The site on the SaV-like protein from an uncultured Caudovirales phage posed a mixed chemical problem. Its helices presented aliphatic and aromatic surface among acidic and basic side chains, so a binder had to cover nonpolar patches while accommodating both kinds of charge.

Target sequence: MAHTMKLFKKTEWTKPFPEKLEKRVSRIPTAELEMWIDQSIYEVGRCLSGYTKSRDIFYLEEARVGAEALHAVVEELYKRSVK

Starting nanobody (VHH): QVQLVESGGGLVQPGGSLRLSCAASGFTFSDYRMYWVRQAPGKGPEWLSHMGPDGSDKKYTDSVKGRFTISRDNAKNTLYLQMNSLKPDDTAVYYCVARDPLRFWLYYWGQGTQVTVSS

Computed backbone of the complex, before any changes:
């Protein structure tokens, strides 16, 4: 079943990633963040694959949330690298 | 440890209403995206609704849209599902599910509460 509802308000996206995620990520040791990368990539891929097979917006929403989390991890690791 | 405890299920006639509650503990509830999922006998789990950590970003599957309303009270660490205009097809075990905000592949499930819609 396709969920092509266009009635929801557009979400504000002016920030690079949500402030709550940035604060949480900044407290996590680098080694731990690095250990999560492979699983994060796999899970975003799994969600996107589910979307392409079913066109169910649920999978796309799950992928979107996962991508935001992965982005927060990558941004923090980058900030730590460039000092 | 993460705990999710659903309540408010029961037997109701078609057209009736029920309000499900999910009490959460062992994690910062206001940081978690929350979900309602149901499973009817002999069928796989069905996503029904979810909402973001701050109570925004509400979504519903088509079969419950307009009849079910998801809400949360972050001060009470509680998630709710208001179910109106219930049909026999809504008979299932209803689960509260929490998604880890960073390790987003980790989902925590409650034990479920039975809802039976029958005349």
């Amino acid at each position: 079943m396709a969920h092509t509802m266009k009635l929801f308000k557009k979400t504000e996206w002016t920030k690079p990633f949500p402030e709550k995620l940035e604060k949480r990520v900044s407290r996590i040791p680098t080694a731990e963040l690095e250990m999560w990368i492979d699983q994060s990539i796999y899970e975003v891929g799994r969600c996107l694959s589910g979307y392409t097979k079913s066109r169910d917006i649920f999978y796309l929403e799950e992928a979107r949330v996962g991508a935001e989390a992965l982005h927060a991890v990558v941004e923090e690791l980058y900030k730590r690298s460039v000092k | 440890q993460v705990q999710l405890v659903e309540s408010g299920g029961g037997l109701v006639q078609p057209g009736g209403s029920l309000r499900l509650s999910c009490a959460a503990s062992g994690f910062t509830f206001s940081d978690y995206r929350m979900y309602w999922v149901r499973q009817a006998p002999g069928k796989g789990p069905e996503w029904l609704s979810h909402m973001g950590p701050d109570g925004s970003d509400k979504k519903y599957t088509d079969s419950v849209k307009g009849r079910f309303t998801i809400s949360r009270d972050n001060a009470k660490n509680t998630l709710y599902l208001q179910m109106n205009s219930l049909k026999p097809d809504d008979t299932a075990v209803y689960y509260c599910v929490a998604r880890d905000p960073l390790r987003f592949w980790l989902y925590y499930w409650g034990q479920g509460t039975q809802v039976t819609v029958s005349s």

Nothing here was measured: the structures were predicted, and each outcome came from comparing modelled interfaces. Numbering runs sequentially along each chain, not by an antibody scheme. All mutations were in the binder, each made on the template, the best design up to that step.

## Step 1: position 107

p.Tyr107Arg in CDR3 gave what was likely a better binder than the starting design. The tyrosine had hydrogen-bonded to target Glu62. In a shifted pose, the arginine formed salt bridges with both Glu43 and Glu62, although it lay near the target's like-charged Arg46. Either the charge pairing or the removal of the ring may have helped. This variant became the template.

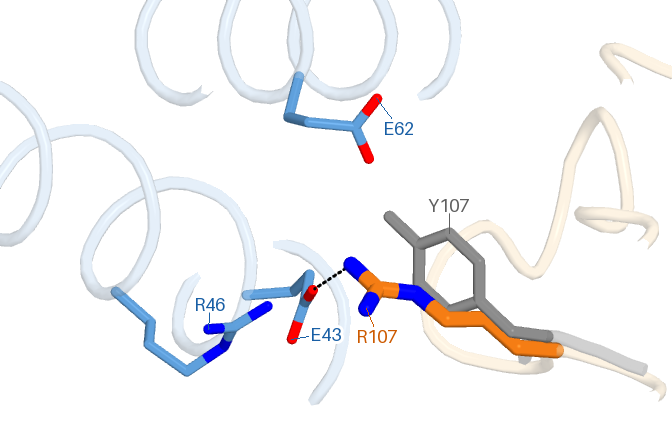
p.Tyr107Arg beside target Glu43, Arg46 and Glu62, with the old side chain gray, the new one orange and target residues blue. Throughout, dashed lines are the polar contacts of just the one model drawn; the discussion ignores those that don't recur across predictions.

## Step 2: position 99

Next came p.Arg99Leu in CDR3, which tended to worsen predicted binding. The arginine had engaged target Glu62 through both a salt bridge and a hydrogen bond to its backbone. Leucine's side chain can supply neither, which probably explained why the variant could not be placed reliably. Arg99 stayed.

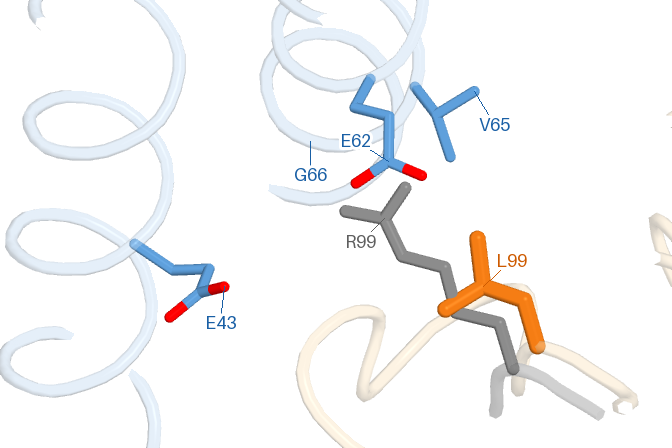
p.Arg99Leu with target Glu43, Glu62, Val65 and Gly66.

## Step 3: positions 31 and 104

For p.Asp31Ser/p.Phe104Asn, the predicted strength of binding shrank sharply. Asp31 in CDR1 had paired with target Lys20 and Arg24, while Phe104 in CDR3 had lain against Ser40, Glu43, Val44, Gly66 and Ala69. No dependable pose emerged. A small amide seemed a poor substitute for a ring spanning helices, but the two mutations were not separated here. Both were dropped.

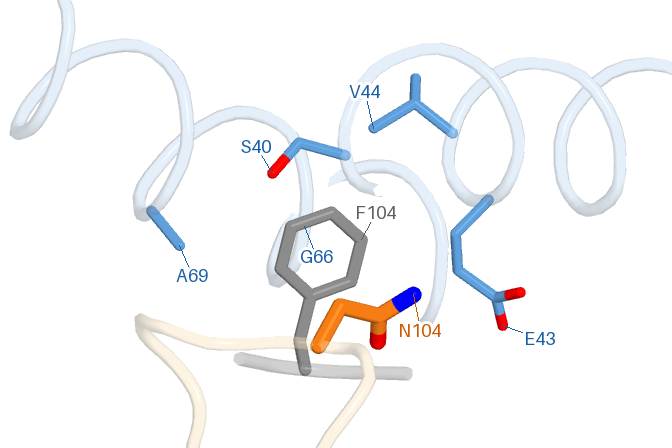
p.Phe104Asn, laid onto the earlier pose, with target Ser40, Glu43, Val44, Gly66 and Ala69.

## Step 4: positions 35 and 103

By prediction, p.Tyr35Arg/p.Arg103Met rendered the binder less potent than the template. Tyr35 in CDR1 had rested against target Phe58 and Glu62, hydrogen-bonding to the latter, and Arg103 in CDR3 had leaned on Trp36. The variant's placement was uncertain, so neither new side chain could be assessed, and the template stood.

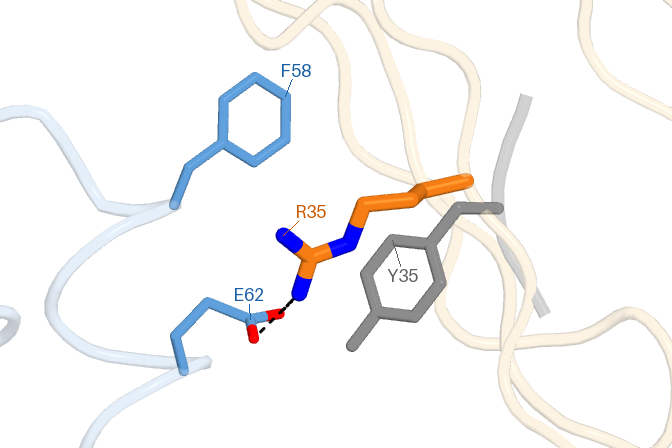
p.Tyr35Arg with target Phe58 and Glu62.

## Step 5: position 31

The p.Asp31Gly variant was likely to bind about as well as the template. The salt bridges to target Lys20 and Arg24 vanished, and glycine only grazed Arg24 as the binder repositioned. Those charge pairs may have been worth little, or the movement may have compensated. The mutation was not adopted.

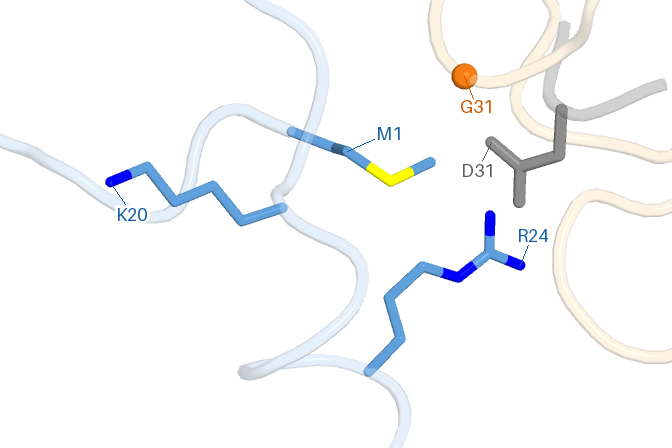
p.Asp31Gly with target Met1, Lys20 and Arg24.

## Step 6: positions 101 and 105

The outcome for p.Pro101Val/p.Trp105Ala, both in CDR3, was a binder likely tighter than the template. Pro101 had pressed against target Arg24, whereas valine lightly brushed Leu21, Arg24, Val65 and Ala69. Trp105 had covered Trp36, Gln39, Ser40 and Glu43, of which alanine kept only Gln39.

The binder settled differently, gaining salt bridges from its Arg33 to target Glu62 and from its Arg99 to Glu43, while losing those from its Asp31 to Arg24 and its Asp57 to Arg64. Less bulk may have let the loop seat better, though neither mutation could be credited alone. Both entered the template.

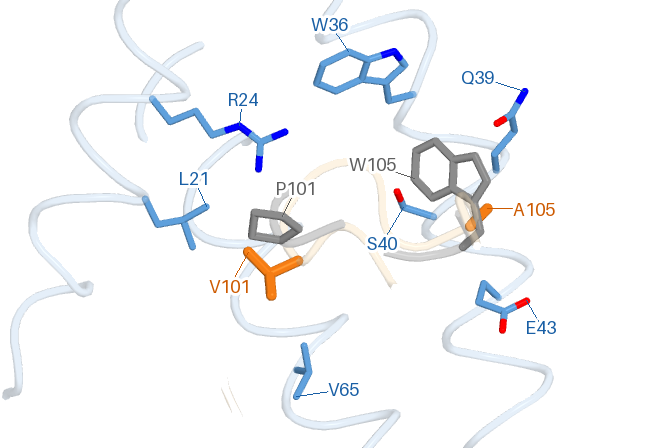
p.Pro101Val/p.Trp105Ala with target Leu21, Arg24, Trp36, Gln39, Ser40, Glu43 and Val65.

## Step 7: position 31

p.Asp31Ser on its own gave a likely poorer binder than the template. Both side chains made only glancing contact with target Arg24, and binder Arg99 actually lost an unfavorable approach to Arg46. The contacts did not explain the decline, particularly as glycine had been tolerated earlier. Asp31 stayed.

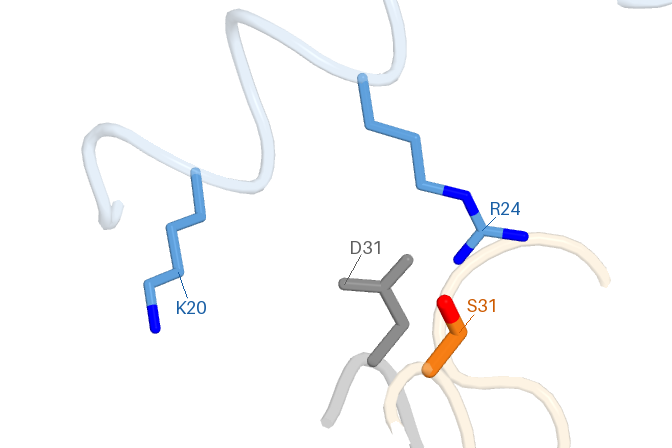
p.Asp31Ser with target Lys20 and Arg24.

## Step 8: position 35

Then came p.Tyr35Asp, which greatly worsened predicted binding and left no trustworthy pose. It removed the ring that met target Phe58 and the hydroxyl that bonded to Glu62. It also introduced a carboxylate that would probably repel that glutamate. Tyr35 was retained.

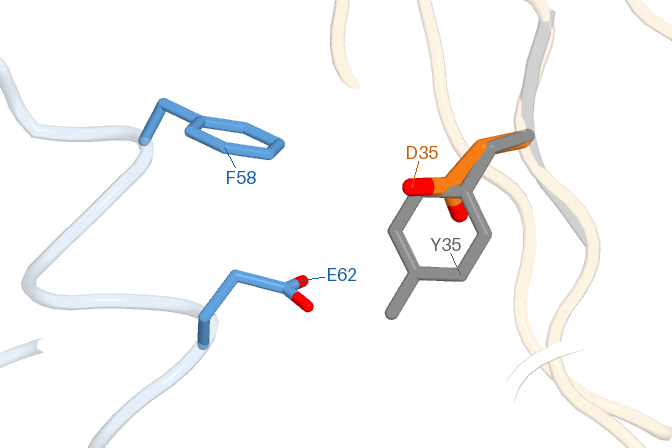
p.Tyr35Asp, laid onto the earlier pose, with target Phe58 and Glu62.

## Step 9: positions 101 and 107

For p.Val101Glu/p.Arg107Tyr, the computed strength of binding fell. Glutamate, like valine, only skimmed target Arg24, Val65 and Ala69, and it no longer reached Leu21. Arg107 in this template had sat near target Arg46; tyrosine lay against Glu43 and hydrogen-bonded to it and Arg46, while binder Arg99 lost its packing against Glu43. The ring may have crowded Arg99, or the acid may have suited its partly nonpolar surroundings poorly. Neither mutation was kept.

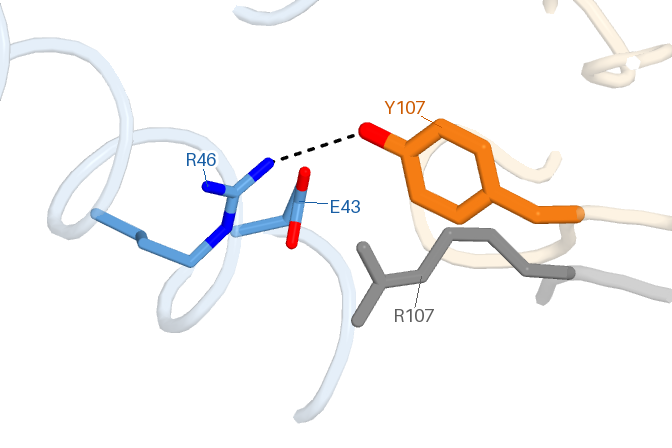
p.Arg107Tyr with target Glu43 and Arg46.

## Step 10: position 33

p.Arg33Asn in CDR1 was predicted to make the binder less potent. Arginine had formed a salt bridge with target Glu62 and packed against Val65, which the shorter, neutral asparagine scarcely reached. The pose moved, bringing binder Asp31 into a salt bridge with Arg24 and binder Lys59 against Glu61, but these gains apparently fell short. Arg33 stayed.

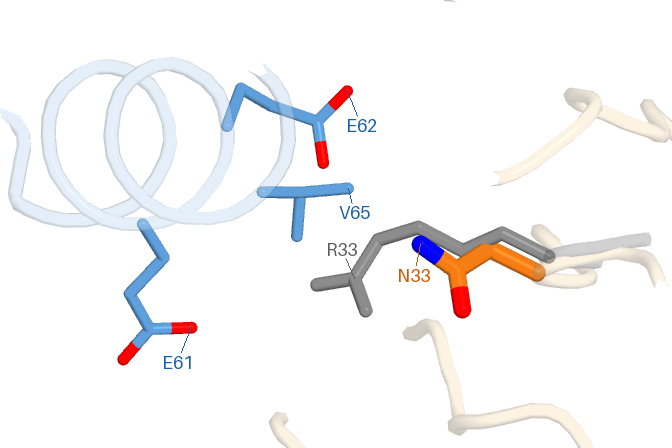
p.Arg33Asn with target Glu61, Glu62 and Val65.

## Step 11: position 102

The p.Leu102Gln variant was likely to bind far less avidly than the template. This CDR3 leucine had nestled among target Leu21, Arg24, Val25 and Trp36. With glutamine, no convincing complex was found, plausibly because burying an amide in this largely hydrophobic patch costs hydration. It was discarded.

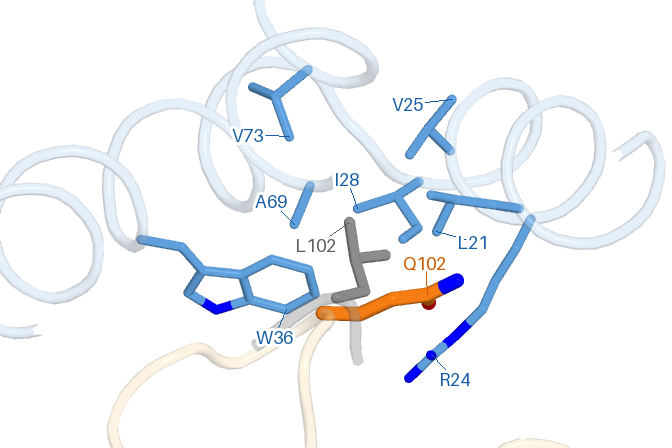
p.Leu102Gln, laid onto the earlier pose, with target Leu21, Arg24, Val25, Ile28 and Trp36.

## Step 12: positions 35 and 59

The result for p.Tyr35Arg/p.Lys59Arg was a binder likely looser than the template. Arg35 kept contact with target Phe58 and replaced the hydrogen bond to Glu62 with a salt bridge. In CDR2, Lys59 had hardly met Glu61, whereas arginine paired with it and also touched Ile57. The added salt bridges may not have made up for the lost ring, though the mutations were judged together. Both were dropped.

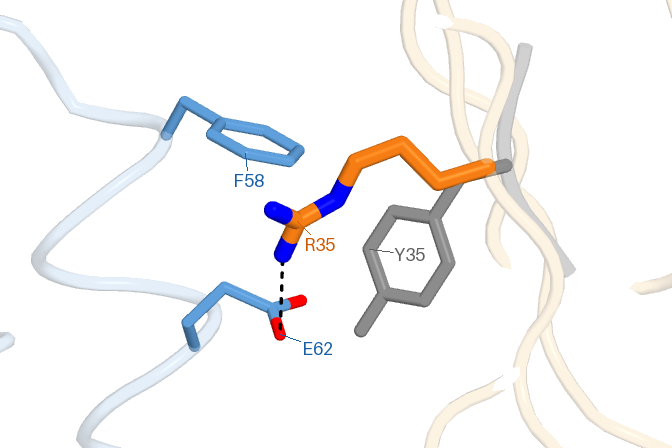
p.Tyr35Arg alongside target Phe58 and Glu62.

## Step 13: position 35

p.Tyr35Phe gave a likely poorer binder than the template. The ring still met target Phe58 and Glu62, but the hydrogen bond was gone and the binder moved. New contacts, from the binder's Ser30 backbone to Lys20 and its Val101 to Leu21, did not compensate. Since only the hydroxyl had been removed, it appeared to matter in its own right. Tyr35 stayed.

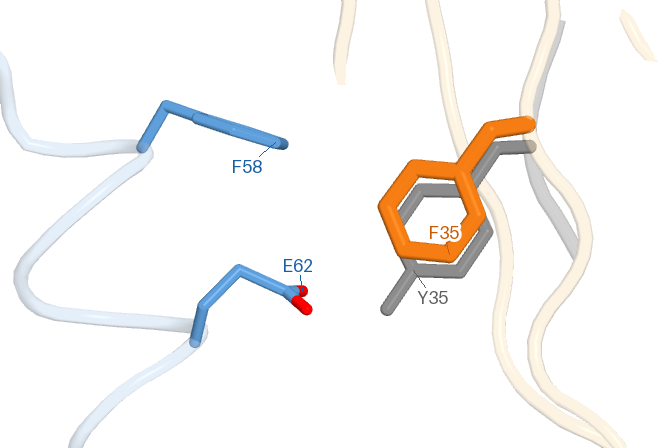
p.Tyr35Phe with target Phe58 and Glu62.

## Step 14: position 102

Next was p.Leu102Pro, which greatly improved predicted binding. Proline kept the contacts with target Leu21, Arg24 and Val25, and exchanged Trp36 for Ile28. Binder Asp31 gained salt bridges with Arg24 and Arg27, and binder Arg103 reached Glu32. Binder Asp57 no longer crowded the like-charged Glu61, although Phe104 lost touch with target Cys47. Unlike glutamine, proline kept this position nonpolar, and its ring may have fixed the loop in a favorable shape. This became the template.

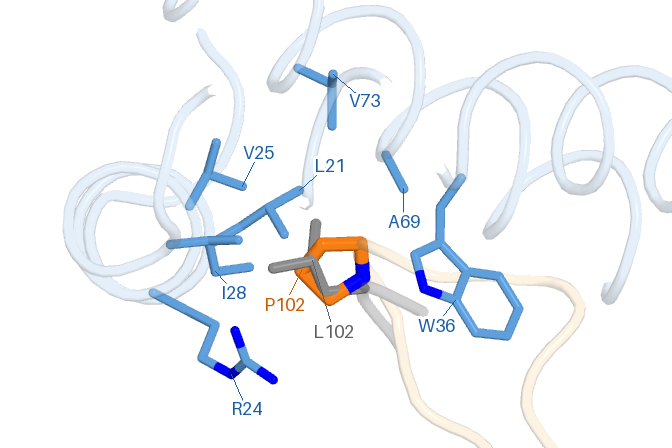
p.Leu102Pro with target Leu21, Arg24, Val25, Ile28 and Trp36.

## Step 15: position 105

For the p.Ala105Trp reversion, the predicted strength of binding shrank sharply. Tryptophan added target Glu43 to alanine's contacts with Trp36 and Gln39. However, binder Asp31 lost its hold on Arg24 and Arg27, pairing with Lys20 instead. The bulky indole seemed to disturb the wider fit, consistent with step 6. Ala105 was retained.

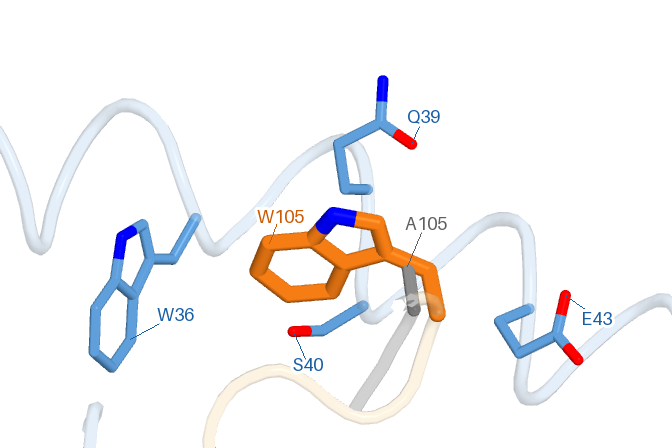
p.Ala105Trp, with the old binder laid onto the new pose, beside target Trp36, Gln39, Ser40 and Glu43.

## Step 16: position 107

p.Arg107Gly was expected to leave the binder about equally potent. Glycine made no consistent target contact, removing both the salt bridge to Glu43 and the repulsion from Arg46, which may have roughly cancelled. Binder Val101 gained contact with Val65, while Phe104 lost Glu62. The template was unchanged.

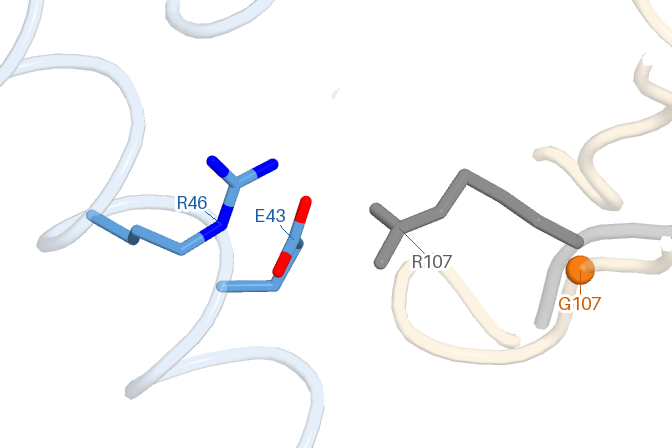
p.Arg107Gly with target Glu43 and Arg46.

## The resulting design

The best design, from step 14, carried p.Pro101Val/p.Leu102Pro/p.Trp105Ala/p.Tyr107Arg. Its interface was modelled with confidence, and it was predicted to bind far better than the start.

Final sequence: QVQLVESGGGLVQPGGSLRLSCAASGFTFSDYRMYWVRQAPGKGPEWLSHMGPDGSDKKYTDSVKGRFTISRDNAKNTLYLQMNSLKPDDTAVYYCVARDVPRFALRYWGQGTQVTVSS

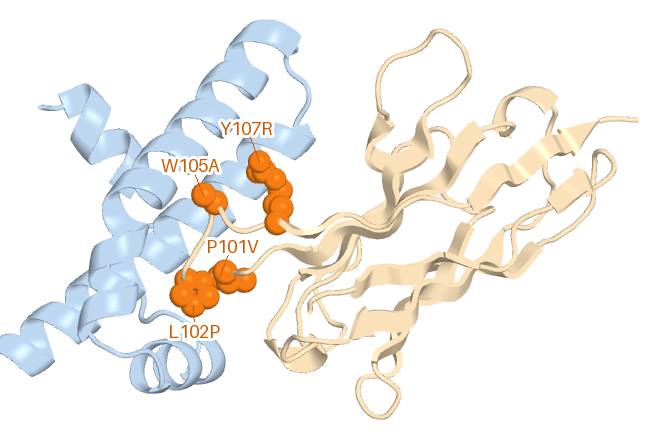
The whole final complex, with the target pale blue, the binder pale orange and side chains that differ from the start as orange spheres.

## What the target wanted

The predictions favored a nonpolar CDR3 center: proline at binder position 102 against target Leu21, Val25 and Ile28, with a small alanine at 105 beside Trp36 and Gln39. Phe104 lay between the helices bearing Val44 and Gly66, though it was never tested alone.

Target Glu62 anchored the polar side. It was best served by binder Arg33, Arg99 and Tyr35, whose ring also met target Phe58 and whose hydroxyl seemed necessary for the best fit. Binder Asp31 paired with target Arg24 and Arg27, and binder Arg107 with Glu43, but each had given way to glycine without clear predicted cost on one template.

The predictions disfavored a polar amide at 102, tryptophan at 105 alongside Pro102, serine at 31, neutral replacements at 33 or 99, and every substitute tried for Tyr35, especially an acid. Added local contacts did not reliably help when the rest of the interface paid for them.